The target is a helix-turn-helix domain-containing protein from Actinomycetes.

Target sequence: MDRMARVPSPIAALVGSRIVARRKELGISAAELSRRSGVSAANISFYENGRSLMNIGSLLRIASALEIDPSVLLDGVQLAVTEQQEYRG

Starting nanobody, numbered sequentially along its chain: QVQLQESGGGLVQAGGSLRLSCAASGSFREILVTDWDRQAPGKQRELVATINSGGDTDYADSVKGRFTISRDNAKNTVYLQMNSLKPEDTAVYYCNAIILLDDGSVIEYWGQGTQVTVSS

Predicted starting complex, target first:
Amino acid sequence: MDRMARVPSPIAALVGSRIVARRKELGISAAELSRRSGVSAANISFYENGRSLMNIGSLLRIASALEIDPSVLLDGVQLAVTEQQEYRG
Amino acid sequence: QVQLQESGGGLVQAGGSLRLSCAASGSFREILVTDWDRQAPGKQRELVATINSGGDTDYADSVKGRFTISRDNAKNTVYLQMNSLKPEDTAVYYCNAIILLDDGSVIEYWGQGTQVTVSS
């Protein structure tokens, strides 16, 4: 499966960086995060690489699997951040 | 102000190798994602390789096993090692990064591009 879709926004990259940082802090693989959260490994990869922003249900499952409050993943996330995003053709 | 500078492009015979560099300069907190894209004449830009803040990598199917993306955090530089090059790899290669700035804003930056030409 091709996981090279374009990054939809800086928001996705910020949330994704927190997921990967916490996962590595816990010493678990992306596959283990997938198993704990019930979110597919492919979607875990998309989220961690900033390619897609998850829905609320997936956010809650991932936060629970990472043993953190969901607010940790969302800290500082605001819609105004996306105003400077530029699409590339 | 953050700038990305690509280097390492050039002319190489098929089967050869090149290493591209993307150096980030300026003041920032963290590079969250770095991509290498390419665009051949008359074709759409395509994502070639990506590396995230945790060092995880992914590749387009057309380059898997031949290209390797890596990062030297001390130099704020991301590399693309391109082996077994083919004429269809001919393109302008761009680095793109999403960067967390010191003020908390998250901005996408683009390099100027570096030409890679693979002759048969």

All structures and binding outcomes described here are computed, not measured.

Due to G54→Q in the binder's CDR2, the predicted interaction is severely undermined. In the starting design, which serves as the reference until a mutant beats it, the G54 backbone hydrogen-bonds to target K24. The mutant cannot be placed reliably on the target, perhaps because the loop needs glycine's small size or backbone freedom.

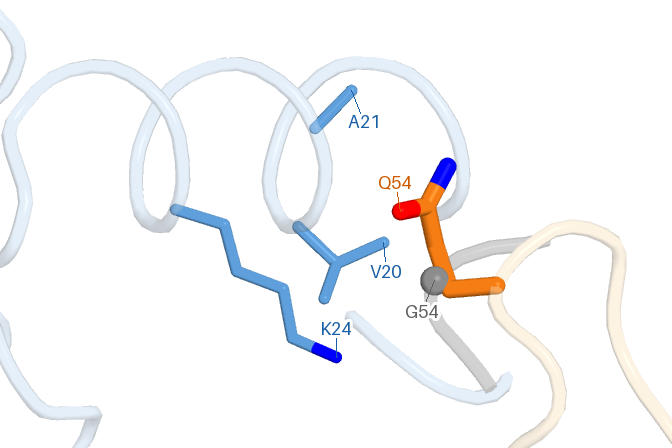
G54→Q, with the old residue in gray, the new side chain in orange and target V20, A21 and K24 in blue. Each close-up shows one of several predicted models, with close polar atoms joined by dashes; the text follows the consensus of the predictions, so the two can differ.

If the binder is edited by V33→N in CDR1, it is expected to bind far less strongly. V33 only grazes target A13, N49 and R51, yet the mutant has no dependable binding mode. Such light contacts do not explain the loss.

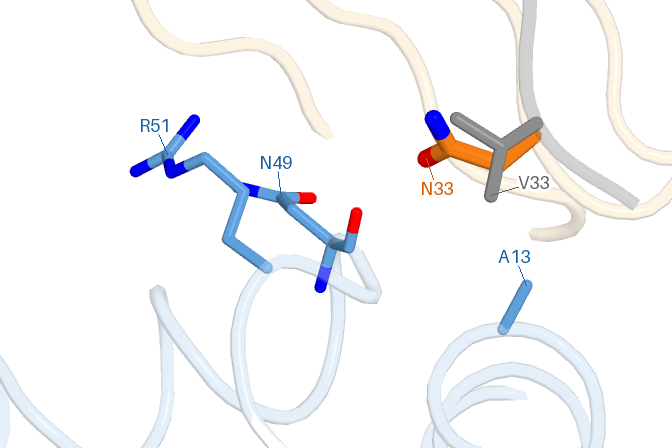
V33→N beside target A13, N49 and R51.

If G54→S were made, modelled binding would probably be badly compromised. The backbone hydrogen bond to target K24 again gives way to an uncertain placement. Since even a small side chain fares poorly, the position seems to need glycine itself.

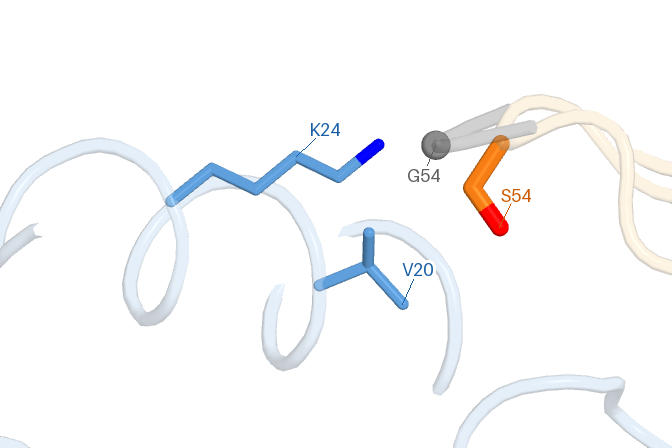
G54→S with target V20 and K24.

Basically, N52→G in CDR2 pushes predicted binding sharply downward. The swap removes the amide of a residue that hydrogen-bonds to target N49, and no convincing complex emerges. Glycine may both forfeit that bond and loosen the loop.

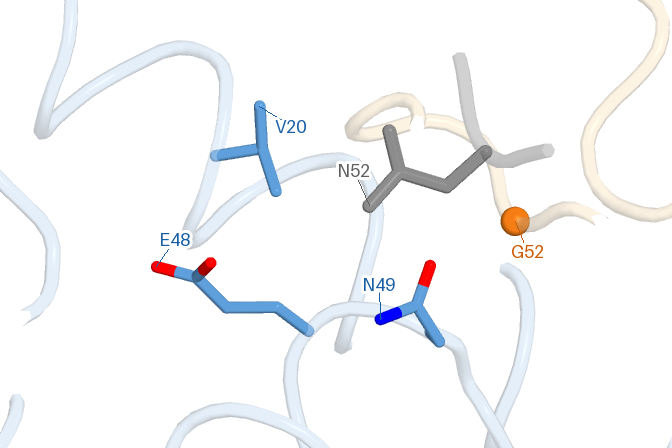
N52→G near target V20, E48 and N49.

Due to S53→Y in CDR2, the computed interaction is reinforced. Serine only brushes target S17 and V20, whereas tyrosine rests against both and against A21, plausibly because its broad ring covers more of this helix face. The binder also shifts, and its D58 meets target M1. This mutant becomes the reference.

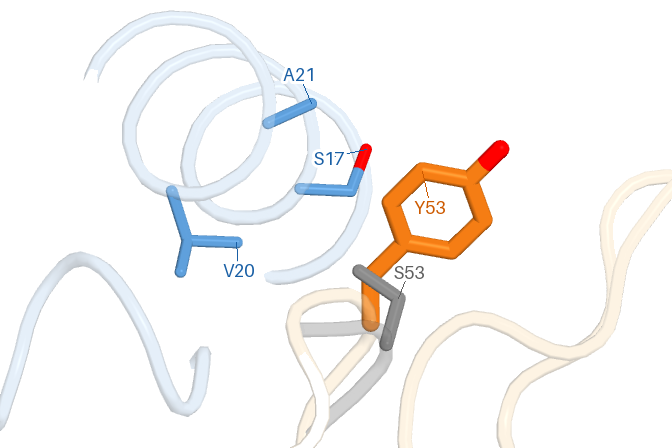
S53→Y alongside target S17, V20 and A21.

If the binder takes I98→Y in CDR3, it is predicted to bind more strongly. Isoleucine lies against target P8, P10 and A13; tyrosine keeps the latter two and trades P8 for V7 and S9. The ring may fit better where the target's loop enters its helix. Although binder D58 loses target M1, the swap is carried forward.

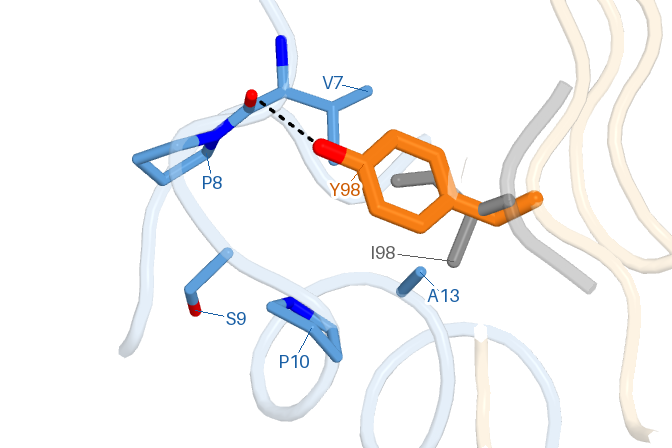
I98→Y with target V7, P8, S9, P10 and A13.

If S105→I were made in CDR3, predicted binding would be essentially untouched. Serine skims target L79, A80 and E83, while isoleucine skims only L79, and binder V106 loses its packing against target A80. The added hydrophobic bulk apparently finds little to cover, and the reference stands.

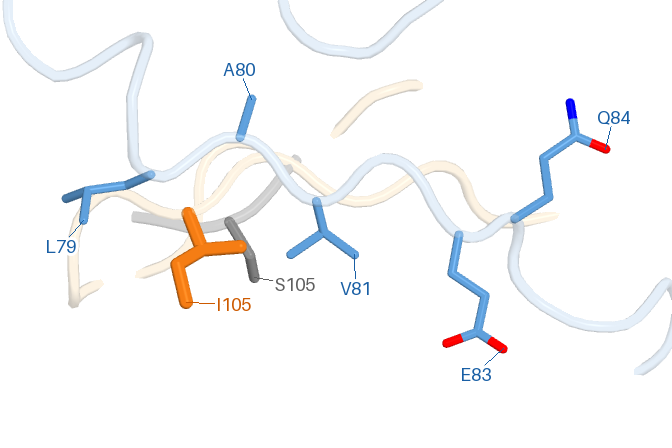
S105→I near target L79, A80, V81, E83 and Q84.

Basically, V106→P in CDR3 leaves computed binding about where it is. Proline keeps valine's contacts with target P10 and L14 but loses A80. Binder V33 and L100 settle against target A13 and L14 respectively, which may compensate. The reference keeps valine.

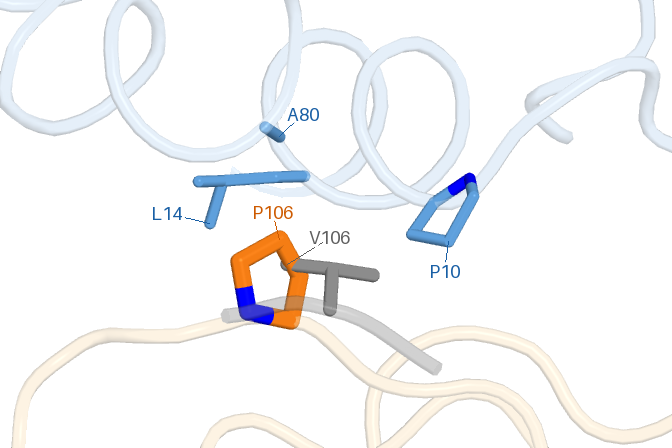
V106→P beside target P10, L14 and A80.

Due to E108→L in CDR3, the modelled interaction is strengthened. Glutamate has no lasting target contact, and leucine only lightly meets target Q85 and Y87. The benefit may be indirect: binder V106 gains a backbone-to-backbone hydrogen bond with target A80, though binder Y98 loses target V7. L108 joins Y53 and Y98 in the reference.

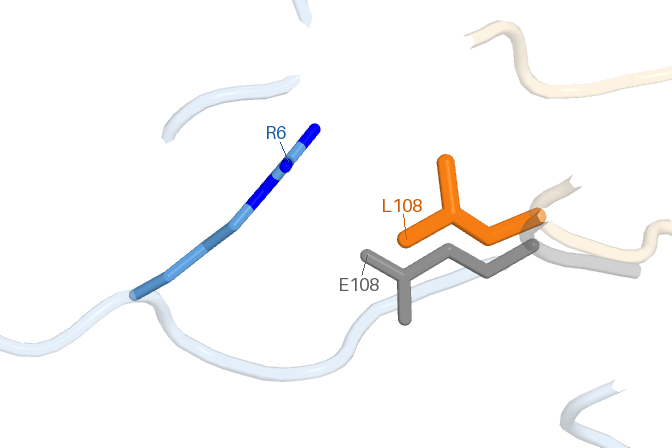
E108→L, drawn with target R6.

If the binder is edited by D56→V in CDR2, it is expected to bind much less strongly. Aspartate forms salt bridges with target R23 and K24, despite the like charge of target E48 nearby. Valine cannot pair with either, which probably explains why the mutant finds no reliable placement.

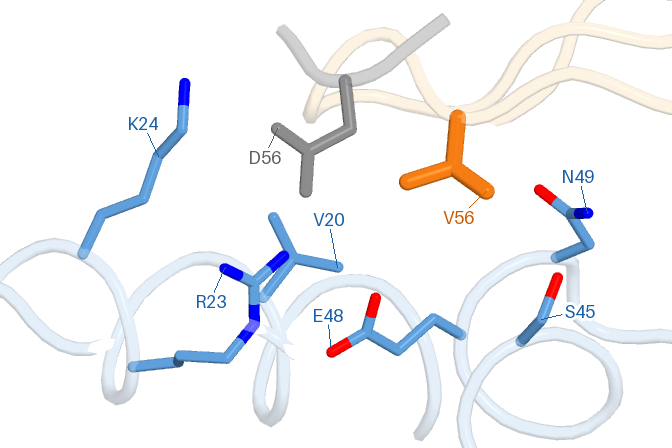
D56→V among target V20, R23, K24, S45, E48 and N49.

If Y53→Q were made, predicted binding would be heavily compromised. Tyrosine spans target S17 and A21, but glutamine holds only S17. The binder shifts, and its V106 loses both packing and the backbone bond with target A80. The ring may therefore help orient the whole nanobody.

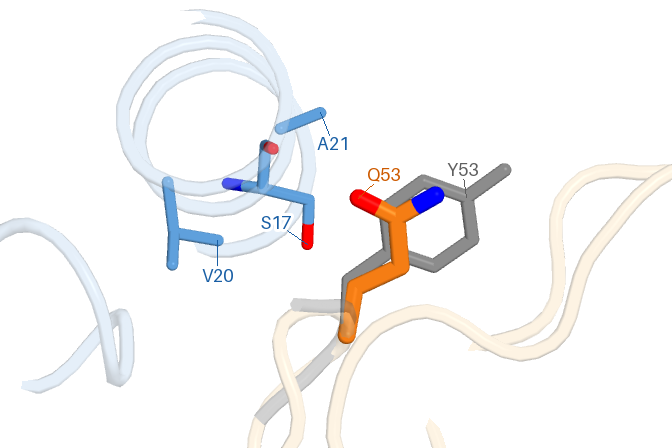
Y53→Q with target S17, V20 and A21.

Basically, V106→Y drives modelled binding steeply downward. Valine nestles among target P10, L14 and A80 while its backbone bonds to A80. With tyrosine there is no trustworthy complex, suggesting that this space is too tight for a large ring.

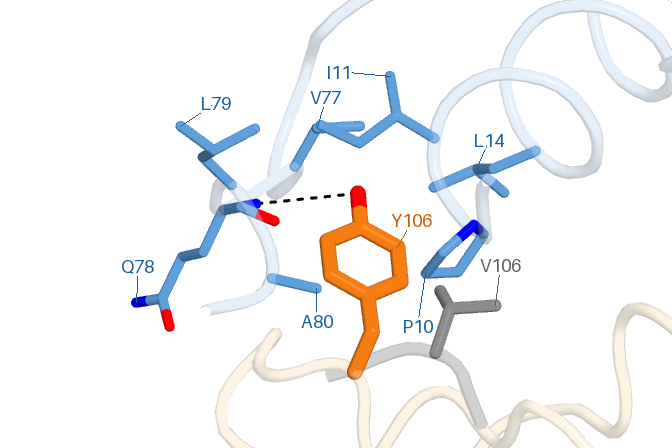
V106→Y amid target P10, I11, L14 and V77 through A80.

Due to D56→N, the predicted interaction is greatly weakened. The salt bridges to target R23 and K24 dwindle to faint contacts with them and V20, and binder V106 loses its bond to target A80. New contacts from binder V33 and Y98 to target V7, and from binder G54 to target K24, do not make up for this. Asparagine is nearly aspartate's shape, so charge appears to be what matters.

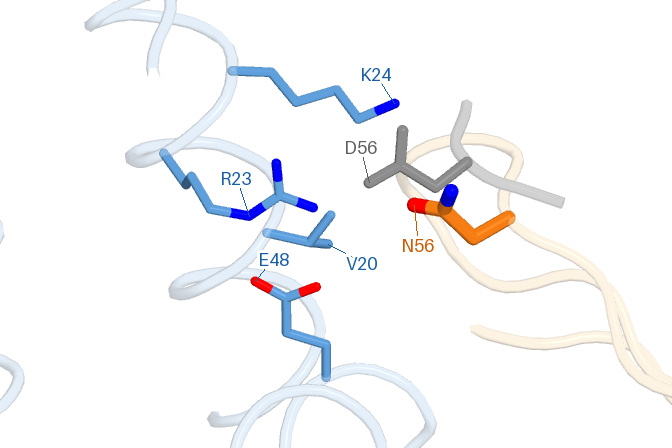
D56→N beside target V20, R23, K24 and E48.

If the binder takes V106→A, it is predicted to bind less strongly. Alanine merely grazes target P10, giving up valine's packing against P10, L14 and A80 along with the backbone bond. A methyl group seems too small to fill this site.

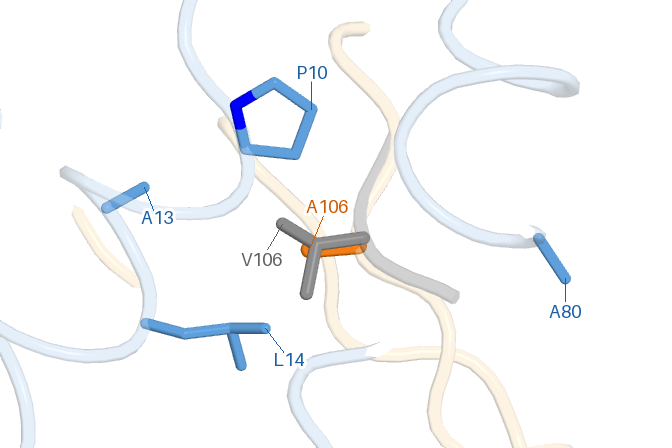
V106→A near target P10, A13, L14 and A80.

If S105→V were made, computed binding would probably be about the same. Both residues sit loosely by target L79, A80 and T82, and valine adds only a glancing contact with E83. As with isoleucine, this suggests a peripheral position, and serine stays.

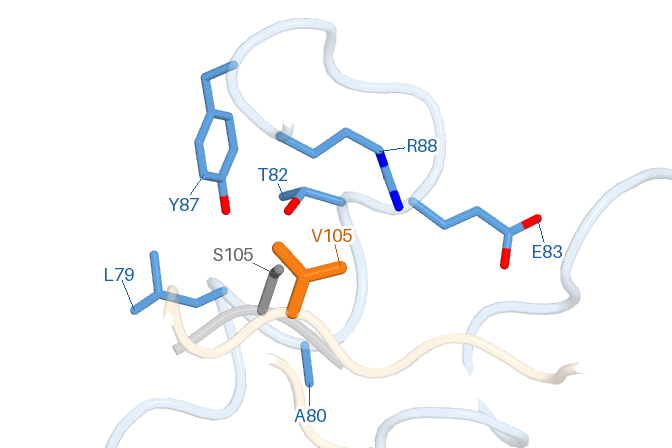
S105→V with target L79, A80, T82, E83, Y87 and R88.

Basically, N96→Y in CDR3 pushes predicted binding far downward. Neither residue keeps steady contact with the target, but the binder moves and its V106 loses both packing and the hydrogen bond with target A80. Bulk at the base of CDR3 may displace the loop.

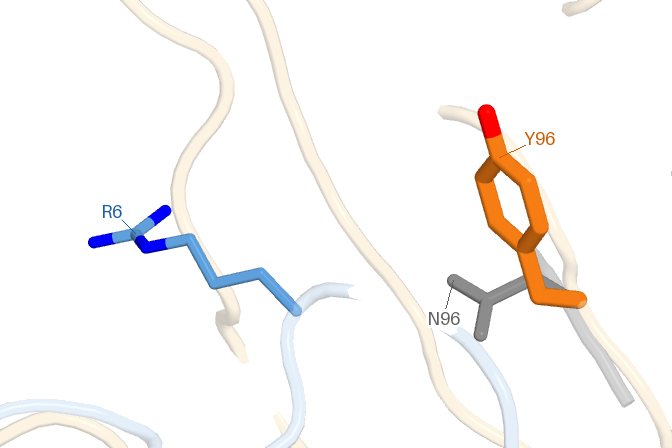
N96→Y, drawn with target R6.

Due to Y53→M, the modelled interaction is undermined, though less than with glutamine. Methionine retains target S17 but not A21, and binder V106 loses its bond to target A80. A new salt bridge from binder D37 to target R6 does not offset this. A flexible hydrophobic chain seems an incomplete substitute for the ring.

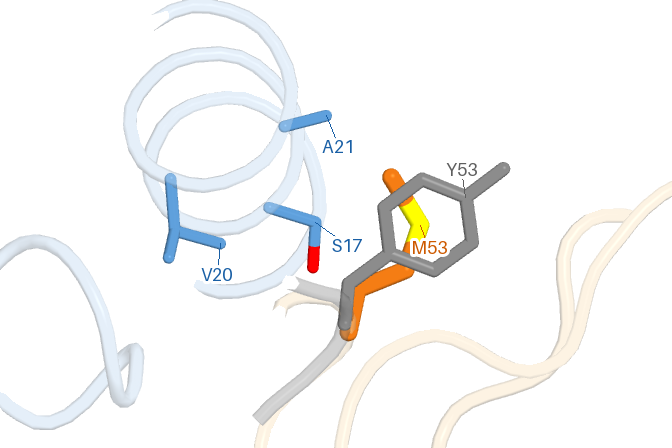
Y53→M alongside target S17, V20 and A21.

The best design is S53→Y + I98→Y + E108→L, predicted to bind far better than the starting nanobody, with a confidently modelled interface.

Final sequence: QVQLQESGGGLVQAGGSLRLSCAASGSFREILVTDWDRQAPGKQRELVATINYGGDTDYADSVKGRFTISRDNAKNTVYLQMNSLKPEDTAVYYCNAYILLDDGSVILYWGQGTQVTVSS

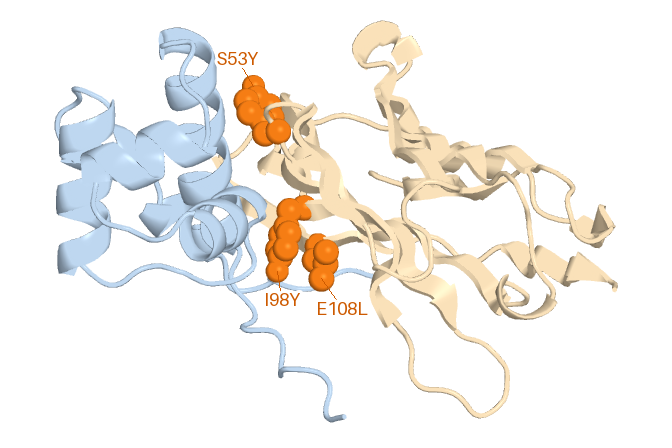
The whole final complex, with the target in pale blue, the binder in pale orange and the side chains of S53→Y + I98→Y + E108→L as orange spheres.

Against this target, the predictions favor close packing anchored by charge pairs. They prefer tyrosine at binder position 53, across target S17 and A21, and at 98, over target S9, P10 and A13. Binder position 56 calls for a negative charge facing target R23 and K24. Position 106 suits a compact hydrophobic side chain against target P10, L14 and A80: valine fits, and proline does about as well, though it is tested only without L108. Leucine is favored over glutamate at 108, possibly through its effect on the rest of CDR3.

The models also support keeping binder N52, which hydrogen-bonds to target N49, along with V33 and G54. Other modelled contacts remain untested by swaps: binder L32 on target A13 and L14, binder D35 and T50 with target R51, binder I107 and Y109 on target Y87, and binder W110 on target R88.

On the binder, the predictions argue against neutralizing D56, adding a side chain at 54, removing the one at 52, replacing the ring at 53, or putting asparagine at 33, tyrosine at 96, or either alanine or tyrosine at 106. Extra hydrophobic bulk at 105 brings no predicted gain.